Reading a Designed Interface: A Minibinder Against a Sel1 Repeat Family Protein

The target is a Sel1 repeat family protein from Pseudomonadaceae, and the sequence used here may be only one domain of it. Sel1 repeats are short helical repeats, often found in proteins that bind other proteins. The binder is a minibinder of 79 residues.

Target sequence: MIKRYSILAMAVLAMSGCAHDEKPFFAPSESELQDRSQLSGADQAVLMGKYQHAERMLAQYVSRNNSGQLRMKYFGISGENRKHAIDTVATLLWETGRDDSLKQFAKDYLSGSEYQTTLCRISERQAKYEEAYHCWNEMGEIDRAERVVRTEAALRILSTP
Starting binder sequence: MSELKKLLKKAKKEVVKALKKGLKKKNKKEAAAILSKVVSFFSSEEAKELVKKEGKEEKREFKRTYRAMKFLVKELLRS

Here is the predicted structure of the unmutated complex.
Amino acid sequence: MIKRYSILAMAVLAMSGCAHDEKPFFAPSESELQDRSQLSGADQAVLMGKYQHAERMLAQYVSRNNSGQLRMKYFGISGENRKHAIDTVATLLWETGRDDSLKQFAKDYLSGSEYQTTLCRISERQAKYEEAYHCWNEMGEIDRAERVVRTEAALRILSTP
Amino acid sequence: MSELKKLLKKAKKEVVKALKKGLKKKNKKEAAAILSKVVSFFSSEEAKELVKKEGKEEKREFKRTYRAMKFLVKELLRS
């Protein structure tokens, strides 16, 4: 306690100086943190099946053009938040069964491999099993292609009187 | 028609109907609930007693049907 408050004071000053310089150079802005929270809320709404709520939470990030196609608004959102919003919209379109819109959106905004995965999943959901099998094989997803074959075989068993 | 054959026919109908709804993702949870009830009945003591009375061919058909339904329920929940 009494021995060397000077030493303790010097240590505190040194720690204070280092602490001031430890802030991340790329710390998120307040608007980035708000977008993260909004997108997390949209994810949860989709997970809970509250799709209209999710659409309302995503409305600030998307719009429809004159052809009715969903477009990302590119103002005020970038980087990880923009990717997050894109993924959430794609998931919402998938969960609500809007396959044509999902194909268009995935073609416009997802990577080539993510787009191809989306096409394979849609073919599978539409019961186009030959198309889905070849699609998964072209992607090197051998186990998923095999499950498509098993799905078709199982459905055939259930359709036999 | 034996009681097992009637059960299998009805179960197949209900499962296919529920899977069509669930594969479109519109009623996934409802479809899964229906399918789980049907699958659960197939593992019940009541179903086992019905199967005991049947020949080898009917027992094989029961097992094939049960396995097919279990696989498709799993795929529904995965998708």
């Amino acid at each position: 306690m009494i021995k060397r408050y000077s030493i303790l004071a010097m240590a505190v000053l040194a720690m204070s100086g280092c602490a001031h310089d430890e802030k991340p150079f790329f710390a998120p802005s307040e608007s980035e943190l708000q977008d993260r929270s909004q997108l997390s809320g949209a994810d949860q709404a989709v997970l809970m099946g509250k799709y209209q709520h999710a659409e309302r939470m995503l409305a600030q990030y998307v719009s429809r053009n004159n052809s009715g196609q969903l477009r990302m608004k590119y103002f005020g959102i970038s980087g990880e938040n923009r990717k997050h919003a894109i993924d959430t919209v794609a998931t919402l379109l998938w969960e609500t069964g809007r396959d044509d819109s999902l194909k268009q959106f995935a073609k416009d905004y997802l990577s080539g491999s993510e787009y191809q995965t989306t096409l394979c999943r849609i073919s599978e959901r539409q019961a186009k099993y030959e198309e889905a099998y070849h699609c998964w094989n072209e992607m090197g997803e051998i186990d998923r292609a095999e499950r498509v074959v098993r799905t078709e075989a199982a459905l055939r068993i259930l359709s036999t009187p | 028609m034996s009681e097992l054959k009637k059960l299998l026919k009805k179960a197949k109908k209900e499962v296919v109907k529920a899977l069509k709804k669930g594969l479109k993702k519109k009623n996934k949870k409802e479809a899964a609930a229906i399918l789980s009830k049907v699958v659960s009945f197939f593992s019940s003591e009541e179903a086992k007693e019905l199967v005991k009375k049947e020949g080898k061919e009917e027992k094989r058909e029961f097992k094939r049907t049960y396995r097919a339904m279990k696989f498709l329920v799993k795929e529904l929940l995965r998708s």

Every structure and every binding effect described here was computed, not measured at the bench.

In the starting model, the binder laid helices 1 and 4 against the target's C-terminal helix. Lys12, Val15 and Val16 on binder helix 1 met target Leu158, and Lys12 also hydrogen-bonded to the backbone of target Thr160. On binder helix 4, Arg64, Ala68, Met69, Phe71 and Leu72 covered a mostly greasy stretch from target Arg150 to Leu158. Near the end of that helix, Glu75 formed a salt bridge with target Arg147, and Arg78 lay beside the same arginine. Apart from these, Lys25 on binder helix 2 rested on target Trp94 and Arg125. This design was the first template, and each trial was compared with the template of the moment.

Trial 1 changed glutamate 75 to serine on binder helix 4. Glu75 held the salt bridge with target Arg147 but also sat near target Glu124, a like charge. The binder with this mutation was predicted to be a weaker hit than the template, which was kept. Ser75 only grazed target Thr151, and binder Arg78 no longer rested on Arg147. The likely reason is that uncharged serine cannot replace the salt bridge.

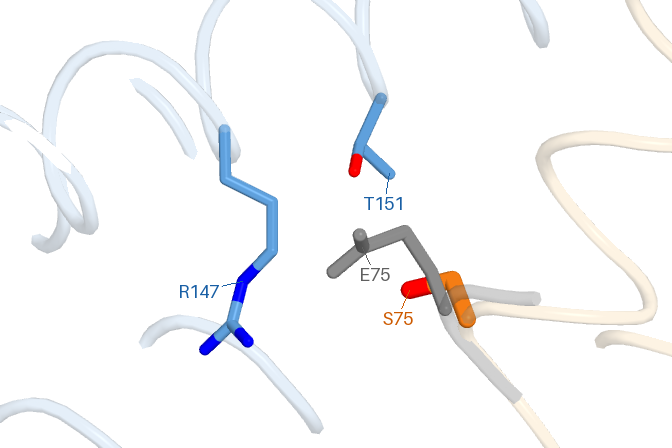
Glutamate 75 to serine, with the old side chain in gray, the new one in orange, and target Arg147 and Thr151 in blue. Dashes in these pictures mark polar contacts in a single prediction; the discussion ignores those that don't recur across predictions.

Trial 2 combined alanine 68 to phenylalanine with methionine 69 to tyrosine, both on binder helix 4. Ala68 touched target Ala154, Ile157 and Leu158; Met69 touched Leu158. Following these mutations, the binder was expected to bind the target much less tightly, and the template stayed. The model gave no trustworthy placement, so there were no new contacts to read. Two larger side chains may have been too bulky for this close-packed face, though the pair cannot be separated.

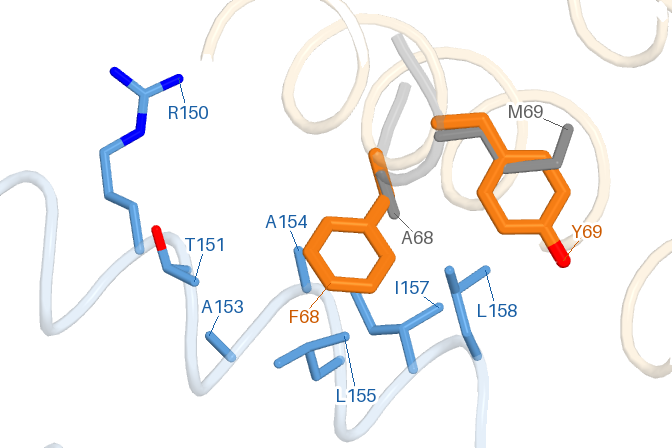
Alanine 68 to phenylalanine and methionine 69 to tyrosine, laid onto the earlier design's pose, near target Ala154, Ile157 and Leu158.

Trial 3 combined phenylalanine 71 to isoleucine with arginine 78 to lysine. On binder helix 4, Phe71 lay on target Arg150 and Thr151, while Arg78 lay against Arg147 despite their like charges. The predicted effect was strongly unfavorable for binding, and the template was unchanged. Again the binder could not be placed reliably. Isoleucine lacks the flat aromatic ring of phenylalanine, which may have mattered, but two mutations were made at once.

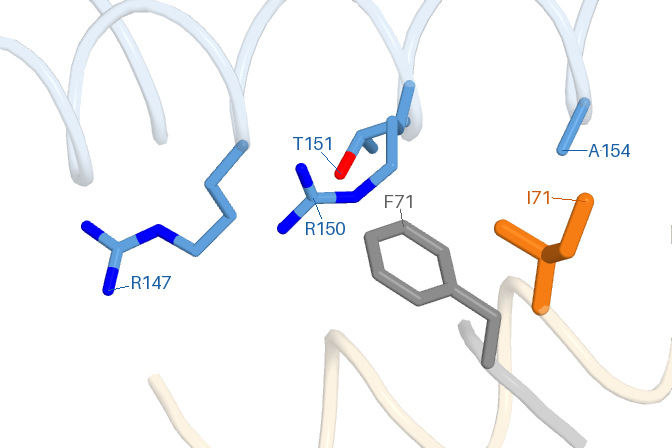
Phenylalanine 71 to isoleucine, with target Arg147, Arg150, Thr151 and Ala154.

Trial 4 combined leucine 72 to phenylalanine with arginine 78 to aspartate. Leu72, central on binder helix 4, packed on target Thr151, Ala154, Leu155 and Leu158; Arg78 sat by Arg147. Introduced together, these mutations were predicted to impair binding, and the template was retained. Phe72 kept all four of leucine's contacts and Asp78 held none steadily. Binder Phe71 gained Ala154, but Val15 lost Leu158 and Arg64 lost Ile157. The larger ring may have shifted its neighbors, although the aspartate could share the blame.

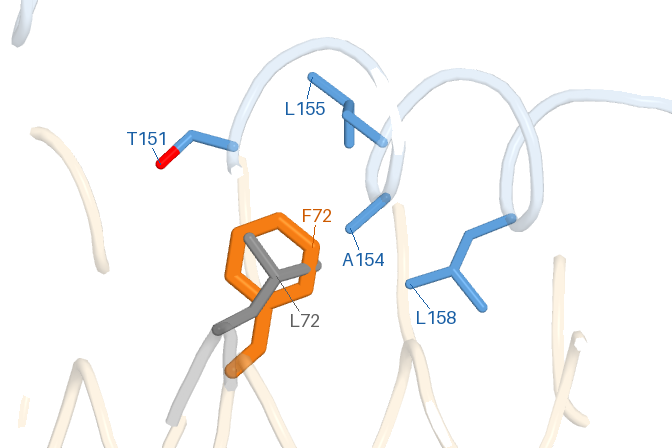
Leucine 72 to phenylalanine, with target Thr151, Ala154, Leu155 and Leu158.

Trial 5 combined threonine 65 to leucine with leucine 72 to methionine, again on binder helix 4. Thr65 merely brushed target Ile157 and Leu158, while Leu72 made the same four contacts as before. Built from the template, this variant was predicted to be much the weaker binder, and it was not carried forward. No dependable pose emerged. Both new residues are greasy, so loss of hydrophobic character does not explain the result, and the cause remains open.

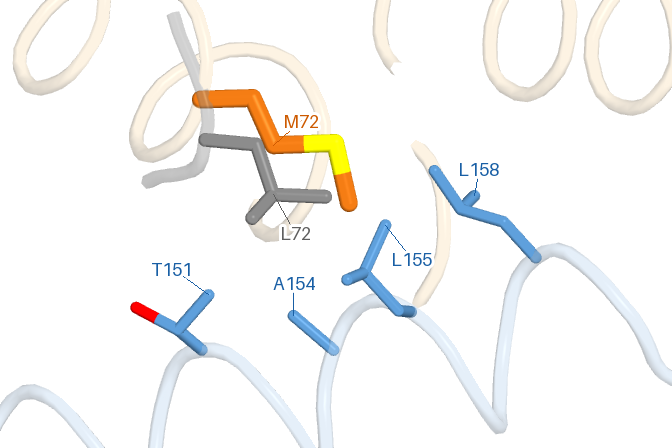
Leucine 72 to methionine, laid onto the earlier design's pose, with target Thr151, Ala154, Leu155 and Leu158.

Trial 6 changed alanine 68 to leucine alone. The alanine touched target Ala154, Ile157 and Leu158. The binder with this mutation was predicted to be a far weaker hit than the template, which stayed in place. The model could not settle the binder on the target. Leucine is as greasy as the site but larger than alanine, so a shortage of room in this template is a reasonable guess.

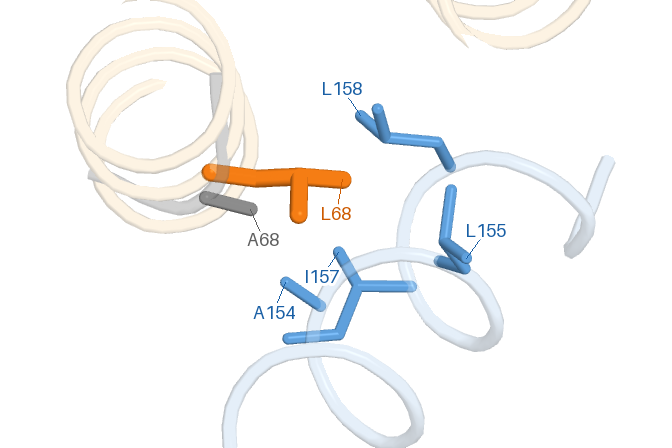
Alanine 68 to leucine, laid onto the earlier design's pose, with target Ala154, Leu155, Ile157 and Leu158.

Trial 7 combined phenylalanine 71 to leucine with arginine 78 to glycine. As before, Phe71 covered target Arg150 and Thr151, and Arg78 lay on Arg147. Following these mutations, the binder was predicted to bind much less tightly, and the template was kept. It had no reliable pose. Loss of the aromatic ring is again a possible cause, but glycine, which tends to loosen helices, may have contributed.

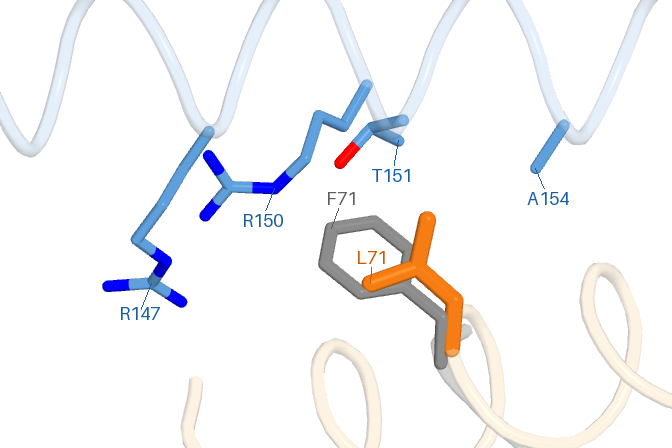
Phenylalanine 71 to leucine, with target Arg147, Arg150, Thr151 and Ala154.

Trial 8 combined valine 15 to alanine with leucine 19 to phenylalanine, both on binder helix 1. Val15 packed on target Leu158, and Leu19 only grazed Leu155 and Leu158. The predicted effect was favorable for binding, and this variant became the new template. Phe19 now packed on target Thr151 and Leu155. Ala15 just skimmed Leu158, and binder Leu72 let go of that residue. The larger aromatic side chain probably covered the target better, though this trial alone could not divide the credit.

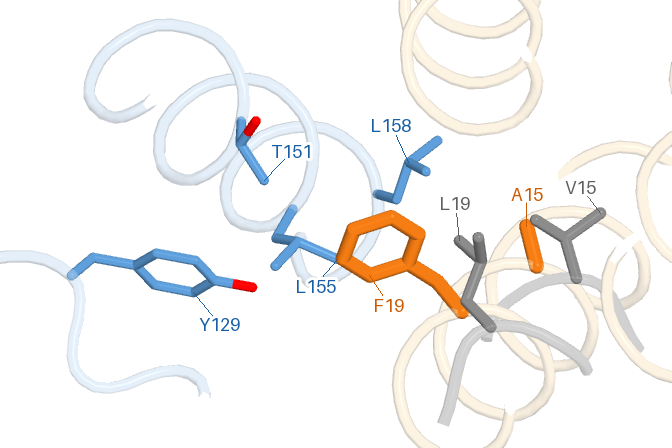
Valine 15 to alanine and leucine 19 to phenylalanine, with target Tyr129, Thr151, Leu155 and Leu158.

Trial 9 changed arginine 78 to lysine alone, on binder helix 4. In the template, Arg78 rested against target Arg147, a like charge. The mutation was predicted to have about no effect on binding, and the template was not replaced. Lys78 still sat near Arg147 but no longer packed on it. Since both side chains are positively charged, the exchange probably left the electrostatics much the same.

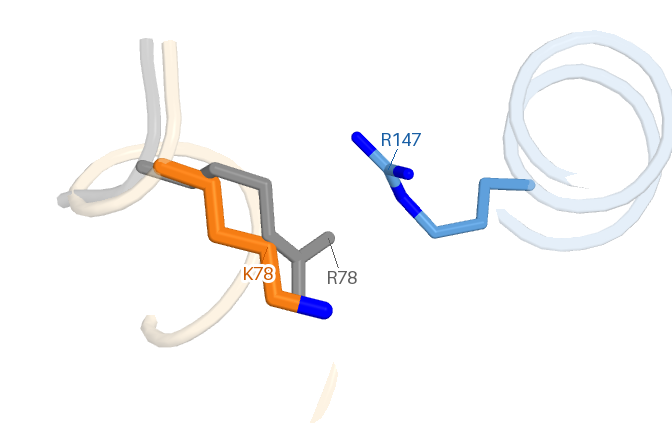
Arginine 78 to lysine, with target Arg147.

Trial 10 changed lysine 25 to proline on binder helix 2. In the current template, Lys25 formed a salt bridge with target Glu95 while lying near the like charge of Arg125. Built from that template, the variant was predicted to be the stronger binder, and it became the new template. Pro25 packed on target Glu95, Gly97 and Arg125. Removing a positive charge from beside Arg125 may have outweighed losing the salt bridge.

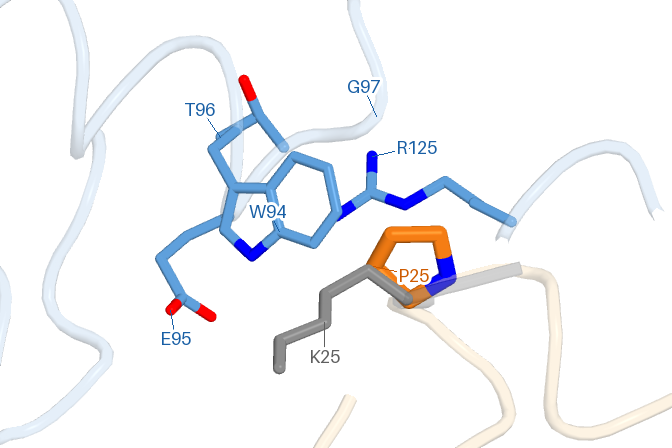
Lysine 25 to proline, with target Trp94, Glu95, Thr96, Gly97 and Arg125.

Trial 11 changed phenylalanine 19 to leucine, the residue in the starting design. Phe19 packed on target Thr151 and Leu155. The binder with this mutation was predicted to be a weaker hit than the template, which remained. Leu19 only brushed Leu155 and Leu158; binder Leu72 gained Leu158 while Ala68 lost it. This single change isolates position 19, and suggests that the larger aromatic residue fills space that leucine leaves poorly covered.

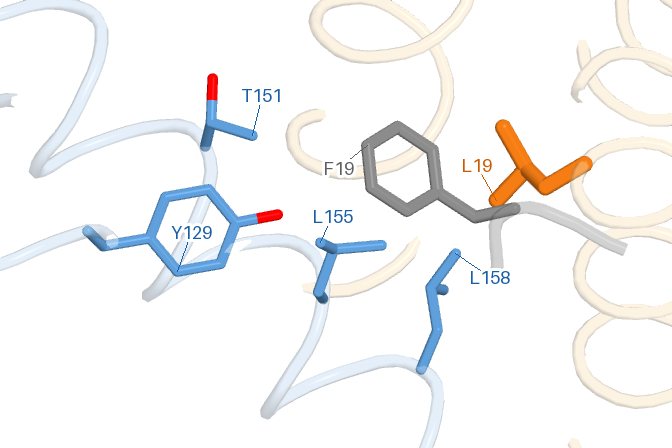
Phenylalanine 19 to leucine, with target Tyr129, Thr151, Leu155 and Leu158.

Trial 12 changed alanine 68 to tyrosine. The alanine touched target Ala154 and Leu158. Following this mutation, the binder was expected to bind about as tightly as the template, which was kept. Tyr68 held both contacts and added Ile157, but binder Lys12 lost its hydrogen bond to Thr160 and Leu72 lost Thr151. Gains and losses may have roughly cancelled. Bulk at 68 was thus tolerated in this template.

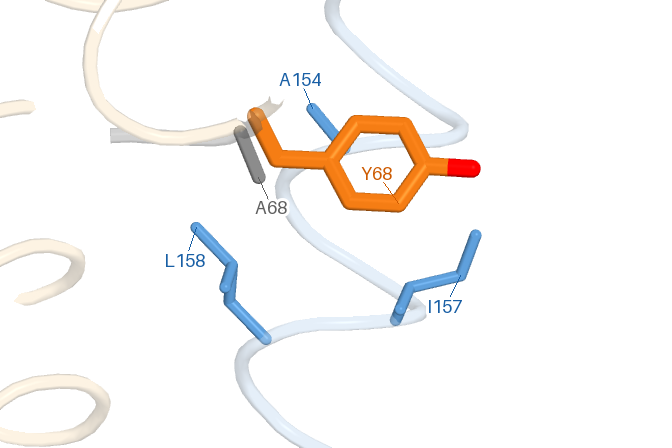
Alanine 68 to tyrosine, with target Ala154, Ile157 and Leu158.

Trial 13 combined alanine 15 to lysine with proline 25 to lysine. Ala15 skimmed target Leu158, while Pro25 packed on Glu95, Gly97 and Arg125. The predicted effect was strongly unfavorable for binding, so the template stood. Lys15 found no steady contact and Lys25 only grazed Thr96, though binder Glu75 now also packed on Arg147. Placing positive charges near greasy Leu158 and like-charged Arg125 is a plausible cause, but the two cannot be told apart.

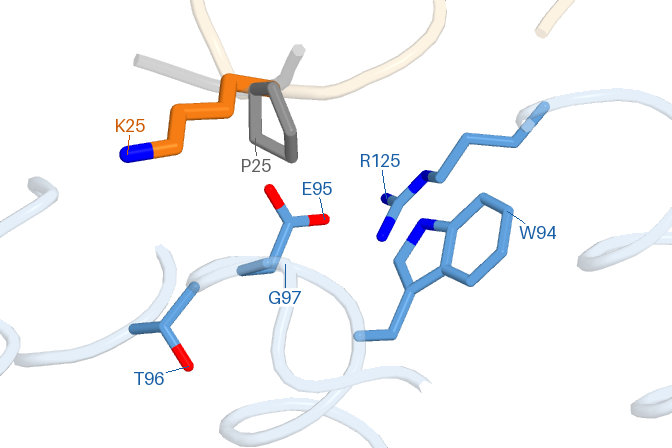
Proline 25 to lysine, with target Trp94, Glu95, Thr96, Gly97 and Arg125.

Trial 14 changed alanine 68 to serine. The alanine packed on target Ala154 and Leu158. This mutation was predicted to make almost no difference to binding, and the template was retained. Ser68 kept both contacts. Serine is nearly as small as alanine, so its added polarity was probably easy to accommodate.

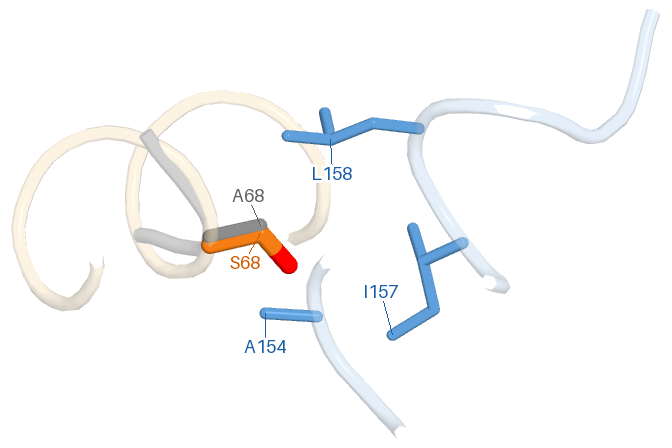
Alanine 68 to serine, with target Ala154, Ile157 and Leu158.

Trial 15 combined lysine 12 to threonine with leucine 72 to isoleucine. Lys12 packed on target Leu158 and hydrogen-bonded to the backbone of Thr160; Leu72 packed on Thr151, Ala154 and Leu155. Built from the template, the variant was predicted to be the weaker binder, and was set aside. Thr12 stayed on Leu158 and hydrogen-bonded to its backbone instead. Ile72 kept Leu155 and gained Leu158, but lost Thr151 and Ala154. Isoleucine's different shape may have reduced the fit, with threonine's share unknown.

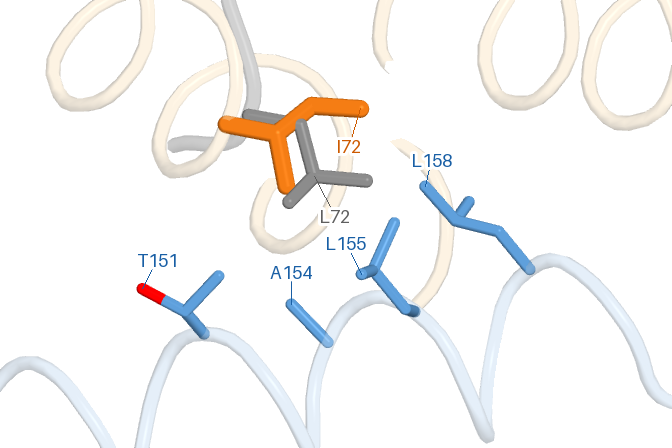
Leucine 72 to isoleucine, with target Thr151, Ala154, Leu155 and Leu158.

Trial 16 combined proline 25 to leucine with leucine 72 to tyrosine. Pro25 packed on target Glu95, Gly97 and Arg125, and Leu72 on Thr151, Ala154 and Leu155. The binder with both mutations was predicted to be a far weaker hit, leaving the template as it was. No pose could be trusted. Tyrosine brings both bulk and a polar group to a greasy site, which may have hurt, but leucine 25 is equally suspect.

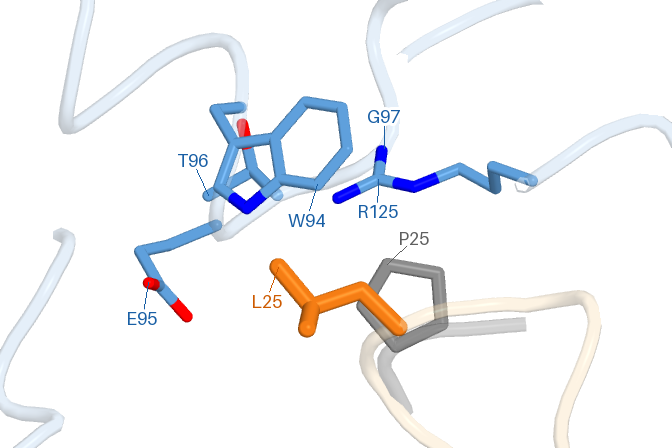
Proline 25 to leucine, laid onto the earlier design's pose, with target Trp94, Glu95, Thr96, Gly97 and Arg125.

Trial 17 changed arginine 78 to glutamine. Arg78 sat near the like charge of target Arg147. Following this mutation, the binder was predicted to bind about as tightly as the template, which was kept. Gln78 formed a hydrogen bond with Arg147. Relieving the repulsion and adding that bond brought no clear predicted gain, perhaps because this position contributes little.

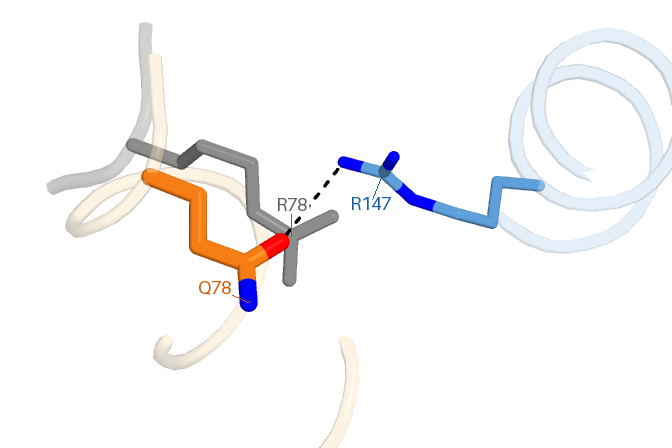
Arginine 78 to glutamine, with target Arg147.

Trial 18 changed valine 16 to serine on binder helix 1. Val16 packed on target Leu158. The predicted effect was close to neutral for binding, and the template did not change. Ser16 still packed on Leu158; binder Leu72 gained that residue while Ala68 lost it. The site seems not to depend on valine's greasy side chain, perhaps because its neighbors also cover Leu158.

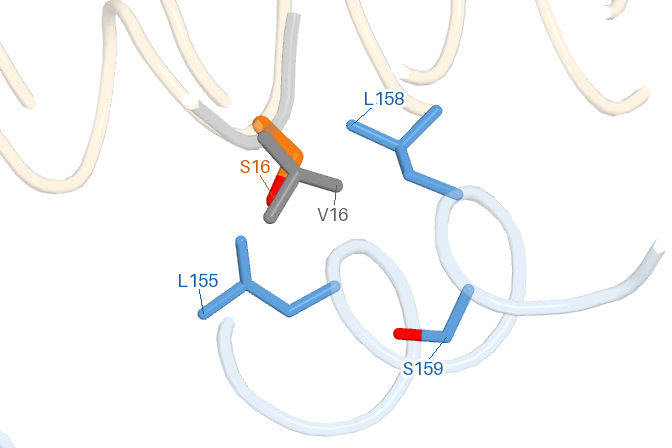
Valine 16 to serine, with target Leu155, Leu158 and Ser159.

Trial 19 combined leucine 72 to phenylalanine with glutamate 75 to phenylalanine. Leu72 packed on target Thr151, Ala154 and Leu155, and Glu75 held the salt bridge with Arg147. Together, the mutations were predicted to impair binding, and the template was kept. Phe72 exchanged Thr151 for Leu158, Phe75 packed on Glu124 and Arg147, and binder Thr65 gained Leu158. Added contacts did not compensate, possibly because phenylalanine cannot form the lost salt bridge.

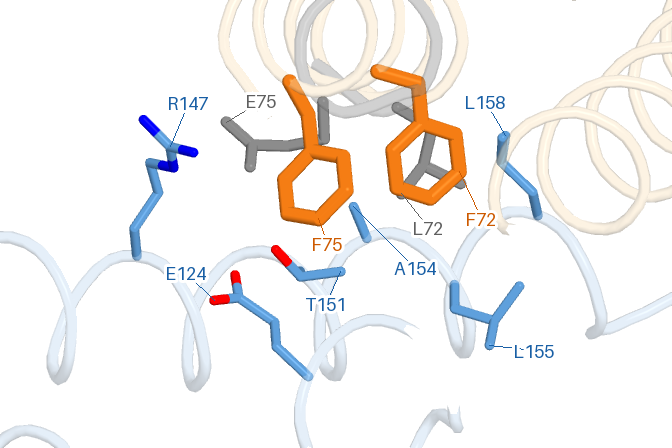
Leucine 72 and glutamate 75, both to phenylalanine, with target Glu124, Arg147, Thr151, Ala154, Leu155 and Leu158.

The best design overall was therefore the template set in trial 10. It carries alanine 15, phenylalanine 19 and proline 25, and was predicted to bind far better than the starting design.

Final binder sequence: MSELKKLLKKAKKEAVKAFKKGLKPKNKKEAAAILSKVVSFFSSEEAKELVKKEGKEEKREFKRTYRAMKFLVKELLRS

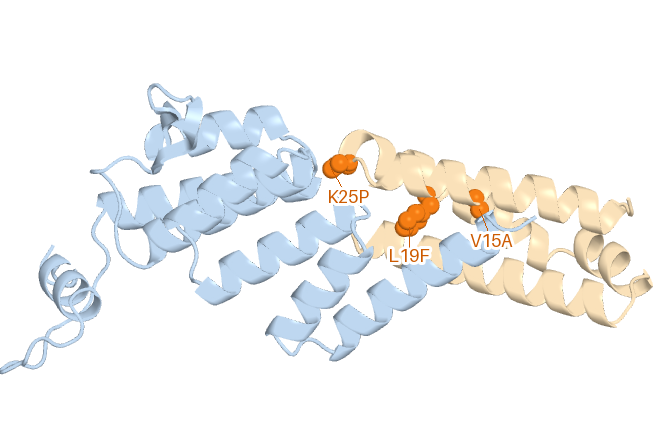
The whole final complex, with the target in pale blue, the binder in pale orange, and the side chains that differ from the start as orange spheres.

What does this target want from a binder? The predictions favor a greasy, well-fitted surface against target Thr151, Ala154, Leu155 and Leu158, with a negative charge facing Arg147. At binder position 19, a large aromatic side chain is the best-supported choice, since phenylalanine was compared directly with leucine. At 75, glutamate is favored: serine alone was predicted to weaken binding, and phenylalanine did no better in company. At 25, proline was favored over lysine; leucine was tried only alongside another mutation.

Leucine at 72 and phenylalanine at 71 look worth keeping, but more cautiously, because every replacement there came with a second mutation. The same doubt covers lysine 12 and alanine 15. Position 68 suits small residues such as alanine or serine; tyrosine was tolerated in the later template, whereas leucine fared badly in the starting one, so size alone is not the rule. Positions 16 and 78 appear forgiving: serine was acceptable at the first, and lysine or glutamine at the second. The predictions advise against giving up the charge at 75 or shrinking the side chain at 19, and urge caution with lysine at 15 or 25 and with any change in the packed core of helix 4.